Reshaping a nanobody interface with a bacterial response regulator

The site on this bacterial response regulator posed a mixed chemical problem: its helices and adjoining loops presented hydrophobic side chains among acidic ones, and covering the former risked depriving the latter of water. All structures and outcomes described here were computed by a predictive model, and none was confirmed by experiment.

Target sequence: MKKVLIIEDEKDIAEIIKMSLELEGFKIETALNGFEGLEKIESFGPDIIVLDIIMEGMDGMTMKKRMKKDIPVIVASACDKATRTKIESEIKVNSWLEKPFEIDELVNEVKLLTGGK

Starting nanobody sequence: QVQLVESGGGVVQPGRSLRLSCAASGSIFSIRFVGWYRQAPGKQRELVASIDTLSGSINYADSVKGRFTISRDNSKNTMYLQMNSLKPEDTAVYYCYALQFPSPLPAIGNAKLYWGQGTQVTVSS

Here is the predicted structure of the unmutated complex.
């Protein structure tokens, strides 16, 4: 059973994503910010991360520096290309989902990057 | 707006069966996922069974596979959970839910999650 960590500061959005992925057979944890995300990377041991960029209040650079290189990352963002380039200079981003996106787009990317489980 | 009404809960002895019903009304087209979660005292709500209405796929929690069956009667807009071989650990409040992605813009930010009020199932000698 593949484990997905969702880092999303909007609680209702995080819950919808969690429920949708649970229906596909994934084990899910959520984090409301980068600090909680870092803690759960260690405690939960995810196989993939879905990251909604938190632009302020949370040190996204610190979170990125602590991420293991071999954990796939899907970044869900409305950010411009310059910001994407900066993020990719700090962490490996395996897929970008441009907001607004549909739940099927996310589910399909998670399945693709985790081998369909 | 979608309204969900559960029924069929009760107190039963171990090994017995119950059938839960969830009647849906309102703007029920565009509902993508339907199913059951349960919550035991002091525990987090957990998935029991679900249907993806688009693909027809059904998923069950490991703890209920082979004992519980989810089904639908579309003519009555009603979903059922047949619970056989009930165990004390099945004791919980059972909630039906519906997750709707409204057309034409089914983005996650437009999704609507509906819960029933819950029906208590108690399995006890």
């Amino acid at each position: 059973m593949k484990k997905v960590l969702i880092i999303e500061d909007e609680k209702d959005i995080a819950e919808i994503i969690k429920m949708s992925l649970e229906l596909e057979g994934f084990k899910i944890e959520t984090a409301l910010n980068g600090f909680e995300g870092l803690e759960k990377i260690e405690s939960f041991g995810p196989d993939i991360i879905v990251l909604d960029i938190i632009m302020e209040g949370m040190d996204g650079m610190t979170m990125k520096k602590r991420m293991k290189k071999d954990i796939p990352v899907i970044v869900a963002s409305a950010c411009d290309k310059a910001t994407r380039t900066k993020i990719e200079s700090e962490i490996k981003v395996n897929s970008w989902l441009e907001k607004p996106f549909e739940i099927d787009e996310l589910v399909n990317e998670v399945k693709l990057l985790t081998g369909g489980k | 707006q979608v309204q969900l009404v559960e029924s069929g809960g009760g107190v039963v002895q171990p090994g017995r069966s119950l059938r839960l019903s969830c009647a849906a009304s309102g703007s029920i087209f565009s509902i993508r996922f339907v199913g059951w979660y349960r919550q035991a005292p002091g525990k987090q709500r957990e998935l029991v069974a679900s249907i993806d209405t688009l693909s027809g796929s059904i998923n069950y929690a490991d703890s209920v596979k082979g004992r519980f069956t989810i089904s639908r009667d579309n003519s009555k807009n009603t979903m059922y959970l047949q619970m056989n071989s009930l165990k004390p650990e099945d004791t919980a409040v059972y909630y039906c839910y519906a997750l709707q992605f409204p057309s034409p813009l089914p983005a996650i930010g437009n999704a609507k999650l509906y819960w029933g009020q819950g029906t208590q199932v108690t399995v006890s000698s």

Residues were numbered sequentially along each chain, without an antibody scheme. Each variant was made from, and compared with, the best design so far.

The first variant carried S50F in CDR2, and its predicted affinity fell sharply. The serine had rested against target L23, whereas with phenylalanine the nanobody could not be placed reliably. The ring may have been too large for the available space.

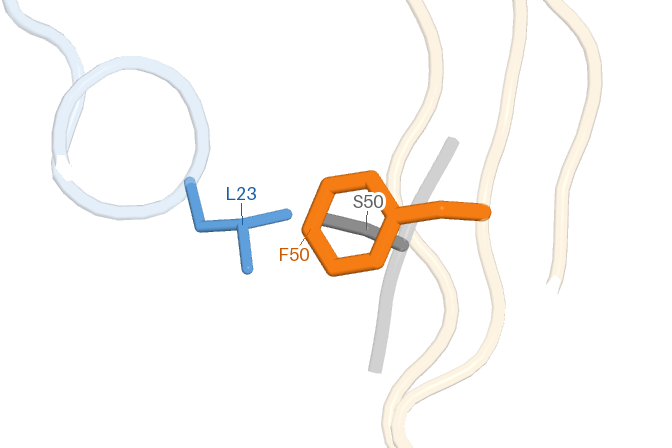
S50F is shown beside target L23, with the old side chain gray, the new one orange and the target blue. These views use one predicted model apiece and draw its polar contacts as dashes; only those that persist from model to model count as bonds in the text.

With G109Y in CDR3, predicted affinity rose. Glycine had made no consistent contact, but tyrosine lay against target I13, K99, P100 and F101, probably covering nonpolar surface beyond the reach of a residue with no side chain. This became the best design so far.

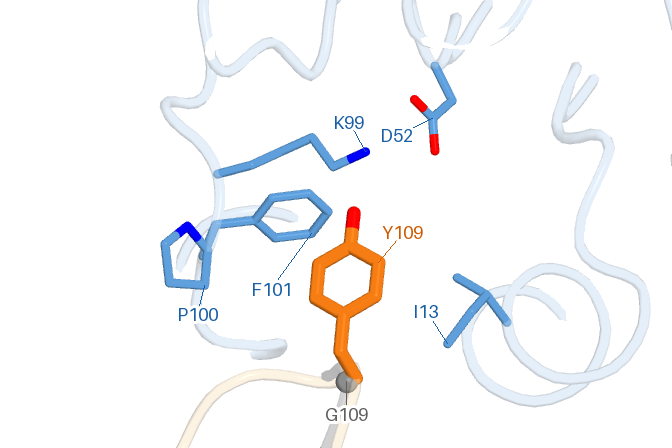
G109Y is shown with target I13, K99, P100 and F101.

L99F, also in CDR3, scored far below that design. Leucine had touched target I16, and its replacement left the complex without a dependable arrangement. A broad, rigid ring probably fitted this helical surface less well than an aliphatic chain.

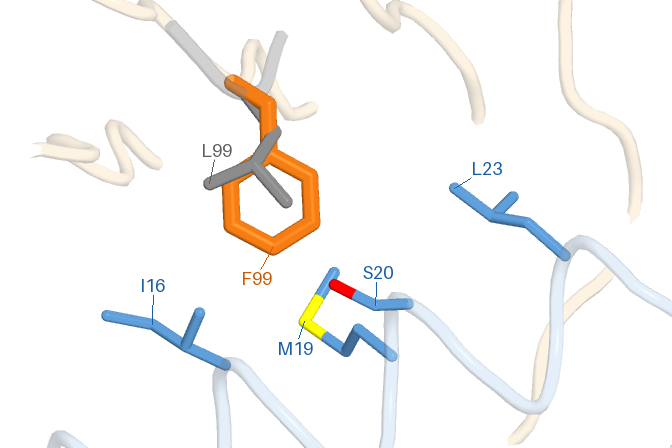
L99F appears with target I16, M19, S20 and L23.

The CDR3 pair L99I/A107R was predicted to boost binding greatly. Isoleucine, which branches closer to the backbone, kept the contact with target I16 and added M19. Alanine had only grazed target F101 and E102, while arginine settled against P100 and F101. Nanobody F33 also gained target I103, and nanobody L113 gained target I16. Broader packing plausibly explained the gain, although neither mutation was tested alone. Both were carried forward.

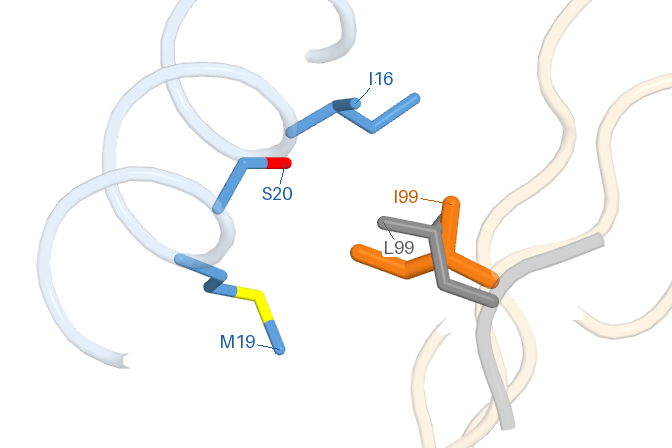
L99I is shown with target I16, M19 and S20.

S57R/Y109E came out ahead in the prediction. In CDR2, serine had scarcely reached target L23; arginine lay against L23 and E24, hydrogen-bonded to both backbones and formed a salt bridge with E24. In CDR3, glutamate touched only target P100, giving up the tyrosine's contacts with I13, K99 and F101, including a hydrogen bond to K99. The arginine's complementary charge may have outweighed that loss, but the two effects could not be separated. Both mutations were retained.

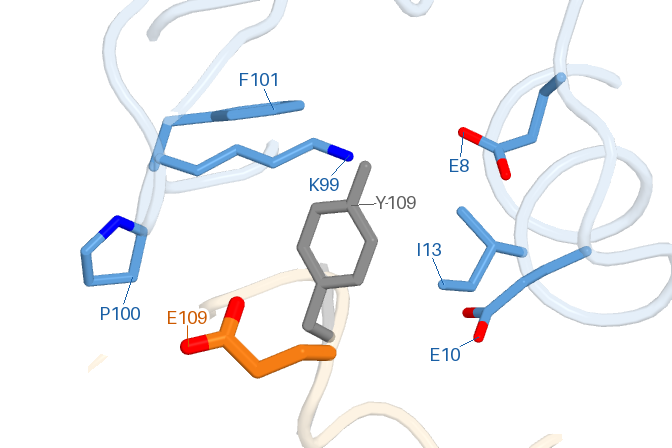
Y109E appears with target I13, K99, P100 and F101.

Predicted affinity was lower with L113K in CDR3. Leucine had covered target E15, I16 and M19. Lysine formed salt bridges with target D12 and E15 but no longer reached M19, and nanobody I99 lost target I16. The new charge pairs apparently did not repay the lost hydrophobic packing.

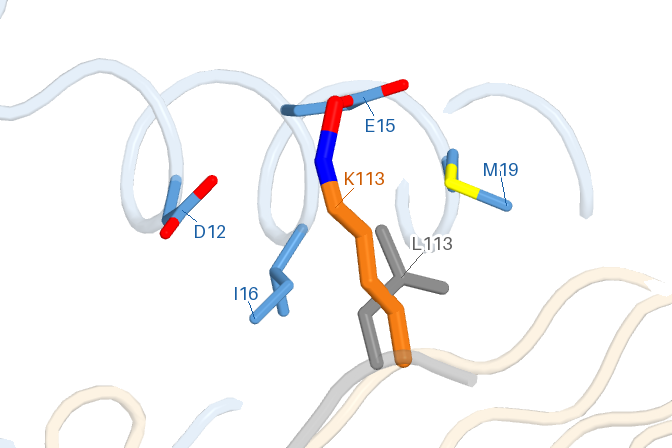
L113K is shown with target D12, E15, I16 and M19.

S50R/F101I was predicted to diminish binding severely. Arginine still met target L23, but isoleucine in CDR3 only brushed target I103, against which the phenylalanine had rested. Nanobody F33 lost target S20 and L23, and framework L47 moved from target E22 to L23. Crowding around L23, loss of the aromatic contact, or both could have been responsible.

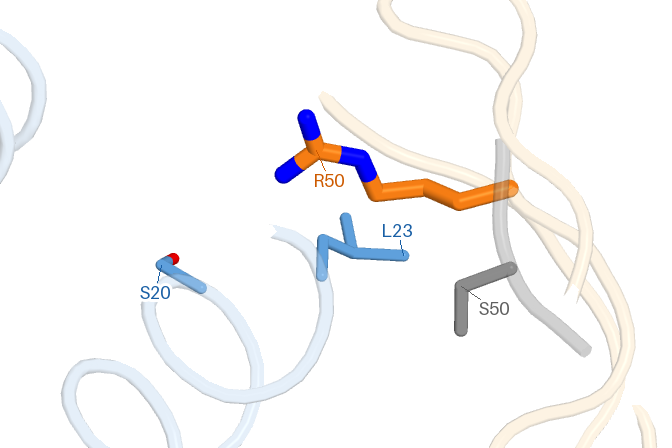
S50R is shown beside target S20 and L23.

For I51S/D52L in CDR2, predicted affinity fell steeply. Position 51 remained marginal to the interface. Leucine preserved the aspartate's contact with target L23 and removed a negative charge near target E24, yet nanobody R57 lost its packing against L23 and its hydrogen bond to the E24 backbone. One possibility was that I51 had supported the loop from within, so that relieving the repulsion could not compensate for its removal.

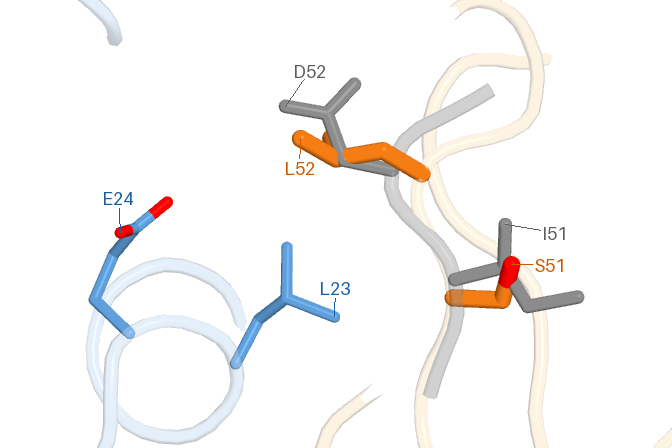
I51S/D52L appears with target L23 and E24.

S50R/R107K came out far behind in the prediction. Position 50 kept its contact with target L23, and lysine at 107 reached target F101 and E102 in addition to P100. However, nanobody R57 lost the same two interactions as in the preceding variant and approached the like-charged target K111. This suggested a disturbed CDR2, though neither mutation could be blamed alone.

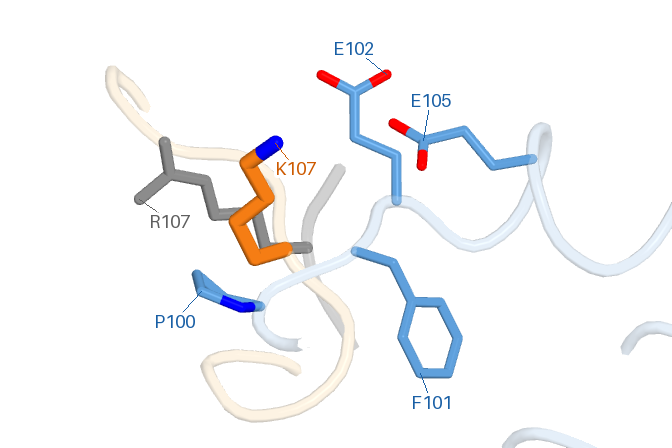
R107K is shown with target P100, F101, E102 and E105.

Predicted affinity was much lower for S50K/F101A. Lysine exchanged the serine's contact with target L23 for hydrogen bonds to the backbones of M19, S20 and E22 and a salt bridge with E24. Alanine lost target I103. The nanobody shifted, its F33 leaving target S20 and L23 and its D52 leaving L23. Added polar bonds again seemed a poor exchange for packing.

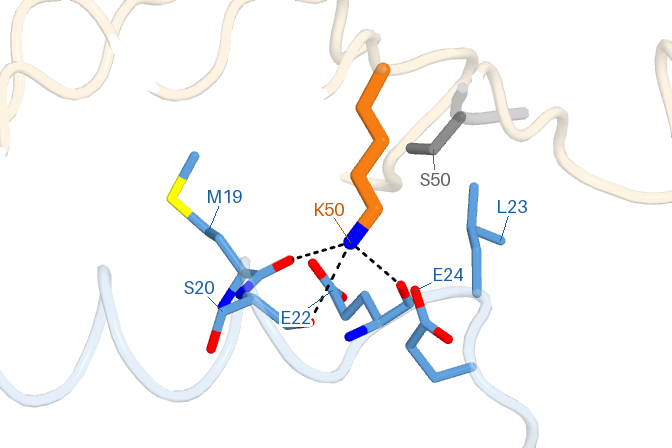
S50K appears with target M19, S20, E22, L23 and E24.

I108V in CDR3 left predicted affinity essentially unchanged. Like isoleucine, valine nestled against target I17, F101 and I103 and made a backbone hydrogen bond with F101. The extra carbon therefore appeared dispensable, although the best design so far kept isoleucine.

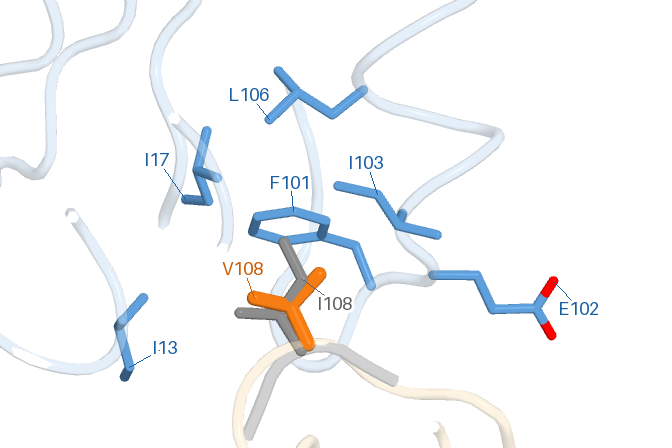
I108V is shown with target I17, F101 and I103.

R32K/L113P scored far below the best design so far. R32 in CDR1 had formed a salt bridge with target D104, and L113 had covered target E15, I16 and M19. The variant gave no reliable complex from which to read contacts. Lysine's shorter reach or proline's constraint on the backbone could have contributed.

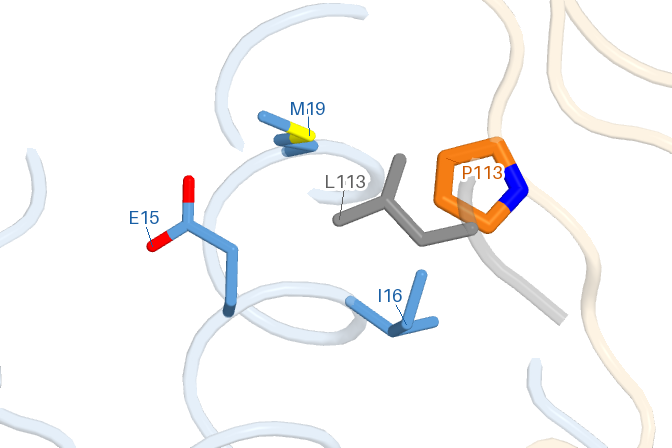
L113P is shown with target E15, I16 and M19.

With S50L/R107I, predicted affinity fell markedly. Leucine touched target E22 as well as L23, and isoleucine traded target P100 for F101 and E102. Meanwhile, nanobody R57 lost its packing and hydrogen bond with target L23 and drew near target K111. Even hydrophobic bulk at position 50 may have displaced its neighbours, although R107I could also have contributed.

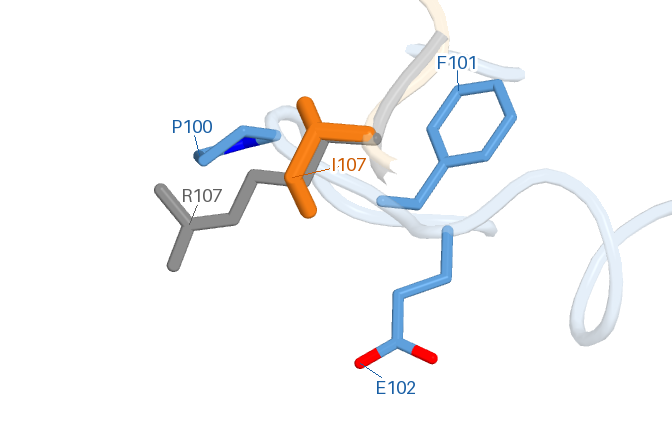
R107I appears with target P100, F101 and E102.

T53I in CDR2 scored about level with the best design so far and was not retained. Neither threonine nor isoleucine made a persistent target contact, consistent with a position outside the interface.

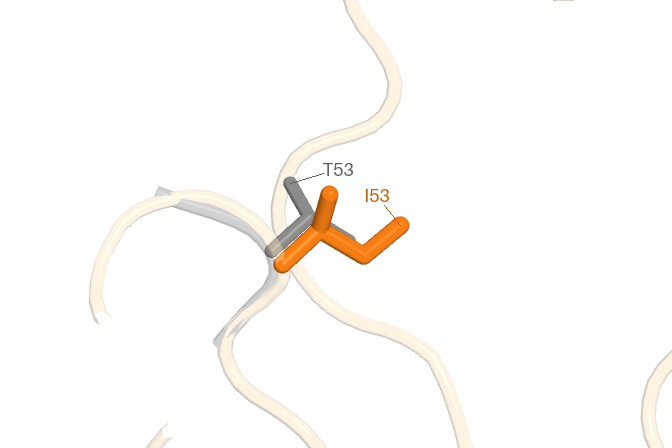
T53I is shown with no target residue near enough to be drawn.

Y97N/I108W in CDR3 was predicted to diminish binding greatly. Asparagine preserved the tyrosine's contact with target M19. Tryptophan reached target I13 and K99 and still touched F101, but lost I17, I103 and the backbone hydrogen bond. Nanobody L113 and W115 both lost target M19, and nanobody R57 lost its bond to the target E24 backbone. The indole may have been too large for its niche, though Y97N could have shared responsibility.

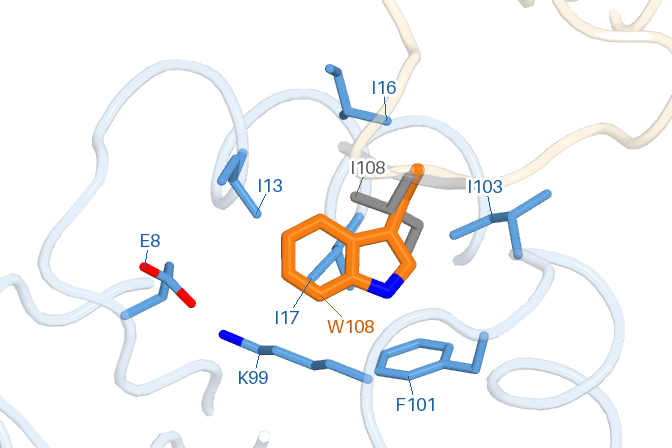
I108W is shown with target I13, I17, K99, F101 and I103.

The best design overall carried S57R/L99I/A107R/G109E. Its interface was modelled with confidence, and its predicted affinity was far higher than that of the starting nanobody.

Final sequence: QVQLVESGGGVVQPGRSLRLSCAASGSIFSIRFVGWYRQAPGKQRELVASIDTLSGRINYADSVKGRFTISRDNSKNTMYLQMNSLKPEDTAVYYCYAIQFPSPLPRIENAKLYWGQGTQVTVSS

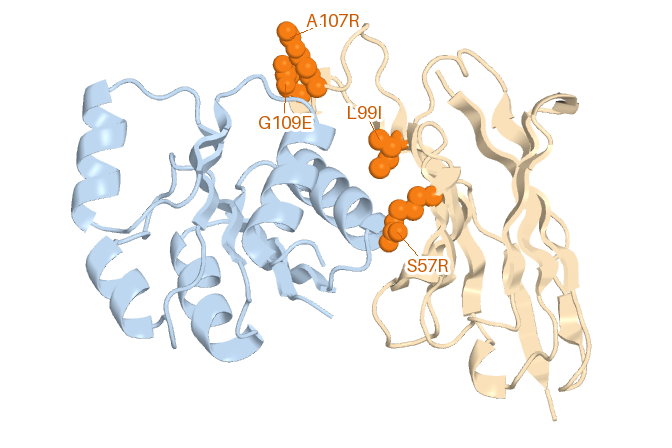
The final complex is shown with the target pale blue, the nanobody pale orange and the side chains that differ from the start as orange spheres.

Taken together, the predictions favored aliphatic side chains at nanobody positions 99 and 113 over target I16 and M19, with nanobody Y37, Y97 and W115 also surrounding M19. Position 108 suited isoleucine or valine, with its backbone bonded to target F101. The nanobody's aromatic F33 and F101 covered target L23 and I103, respectively, while its R32 and R57 paired with target D104 and E24, although these contributions were not isolated. Position 50 was best left as a small serine, since every variant that enlarged it scored far lower. The predictions also argued against bulky rings at 99 and probably 108, and against adding charge pairs at the expense of existing hydrophobic packing.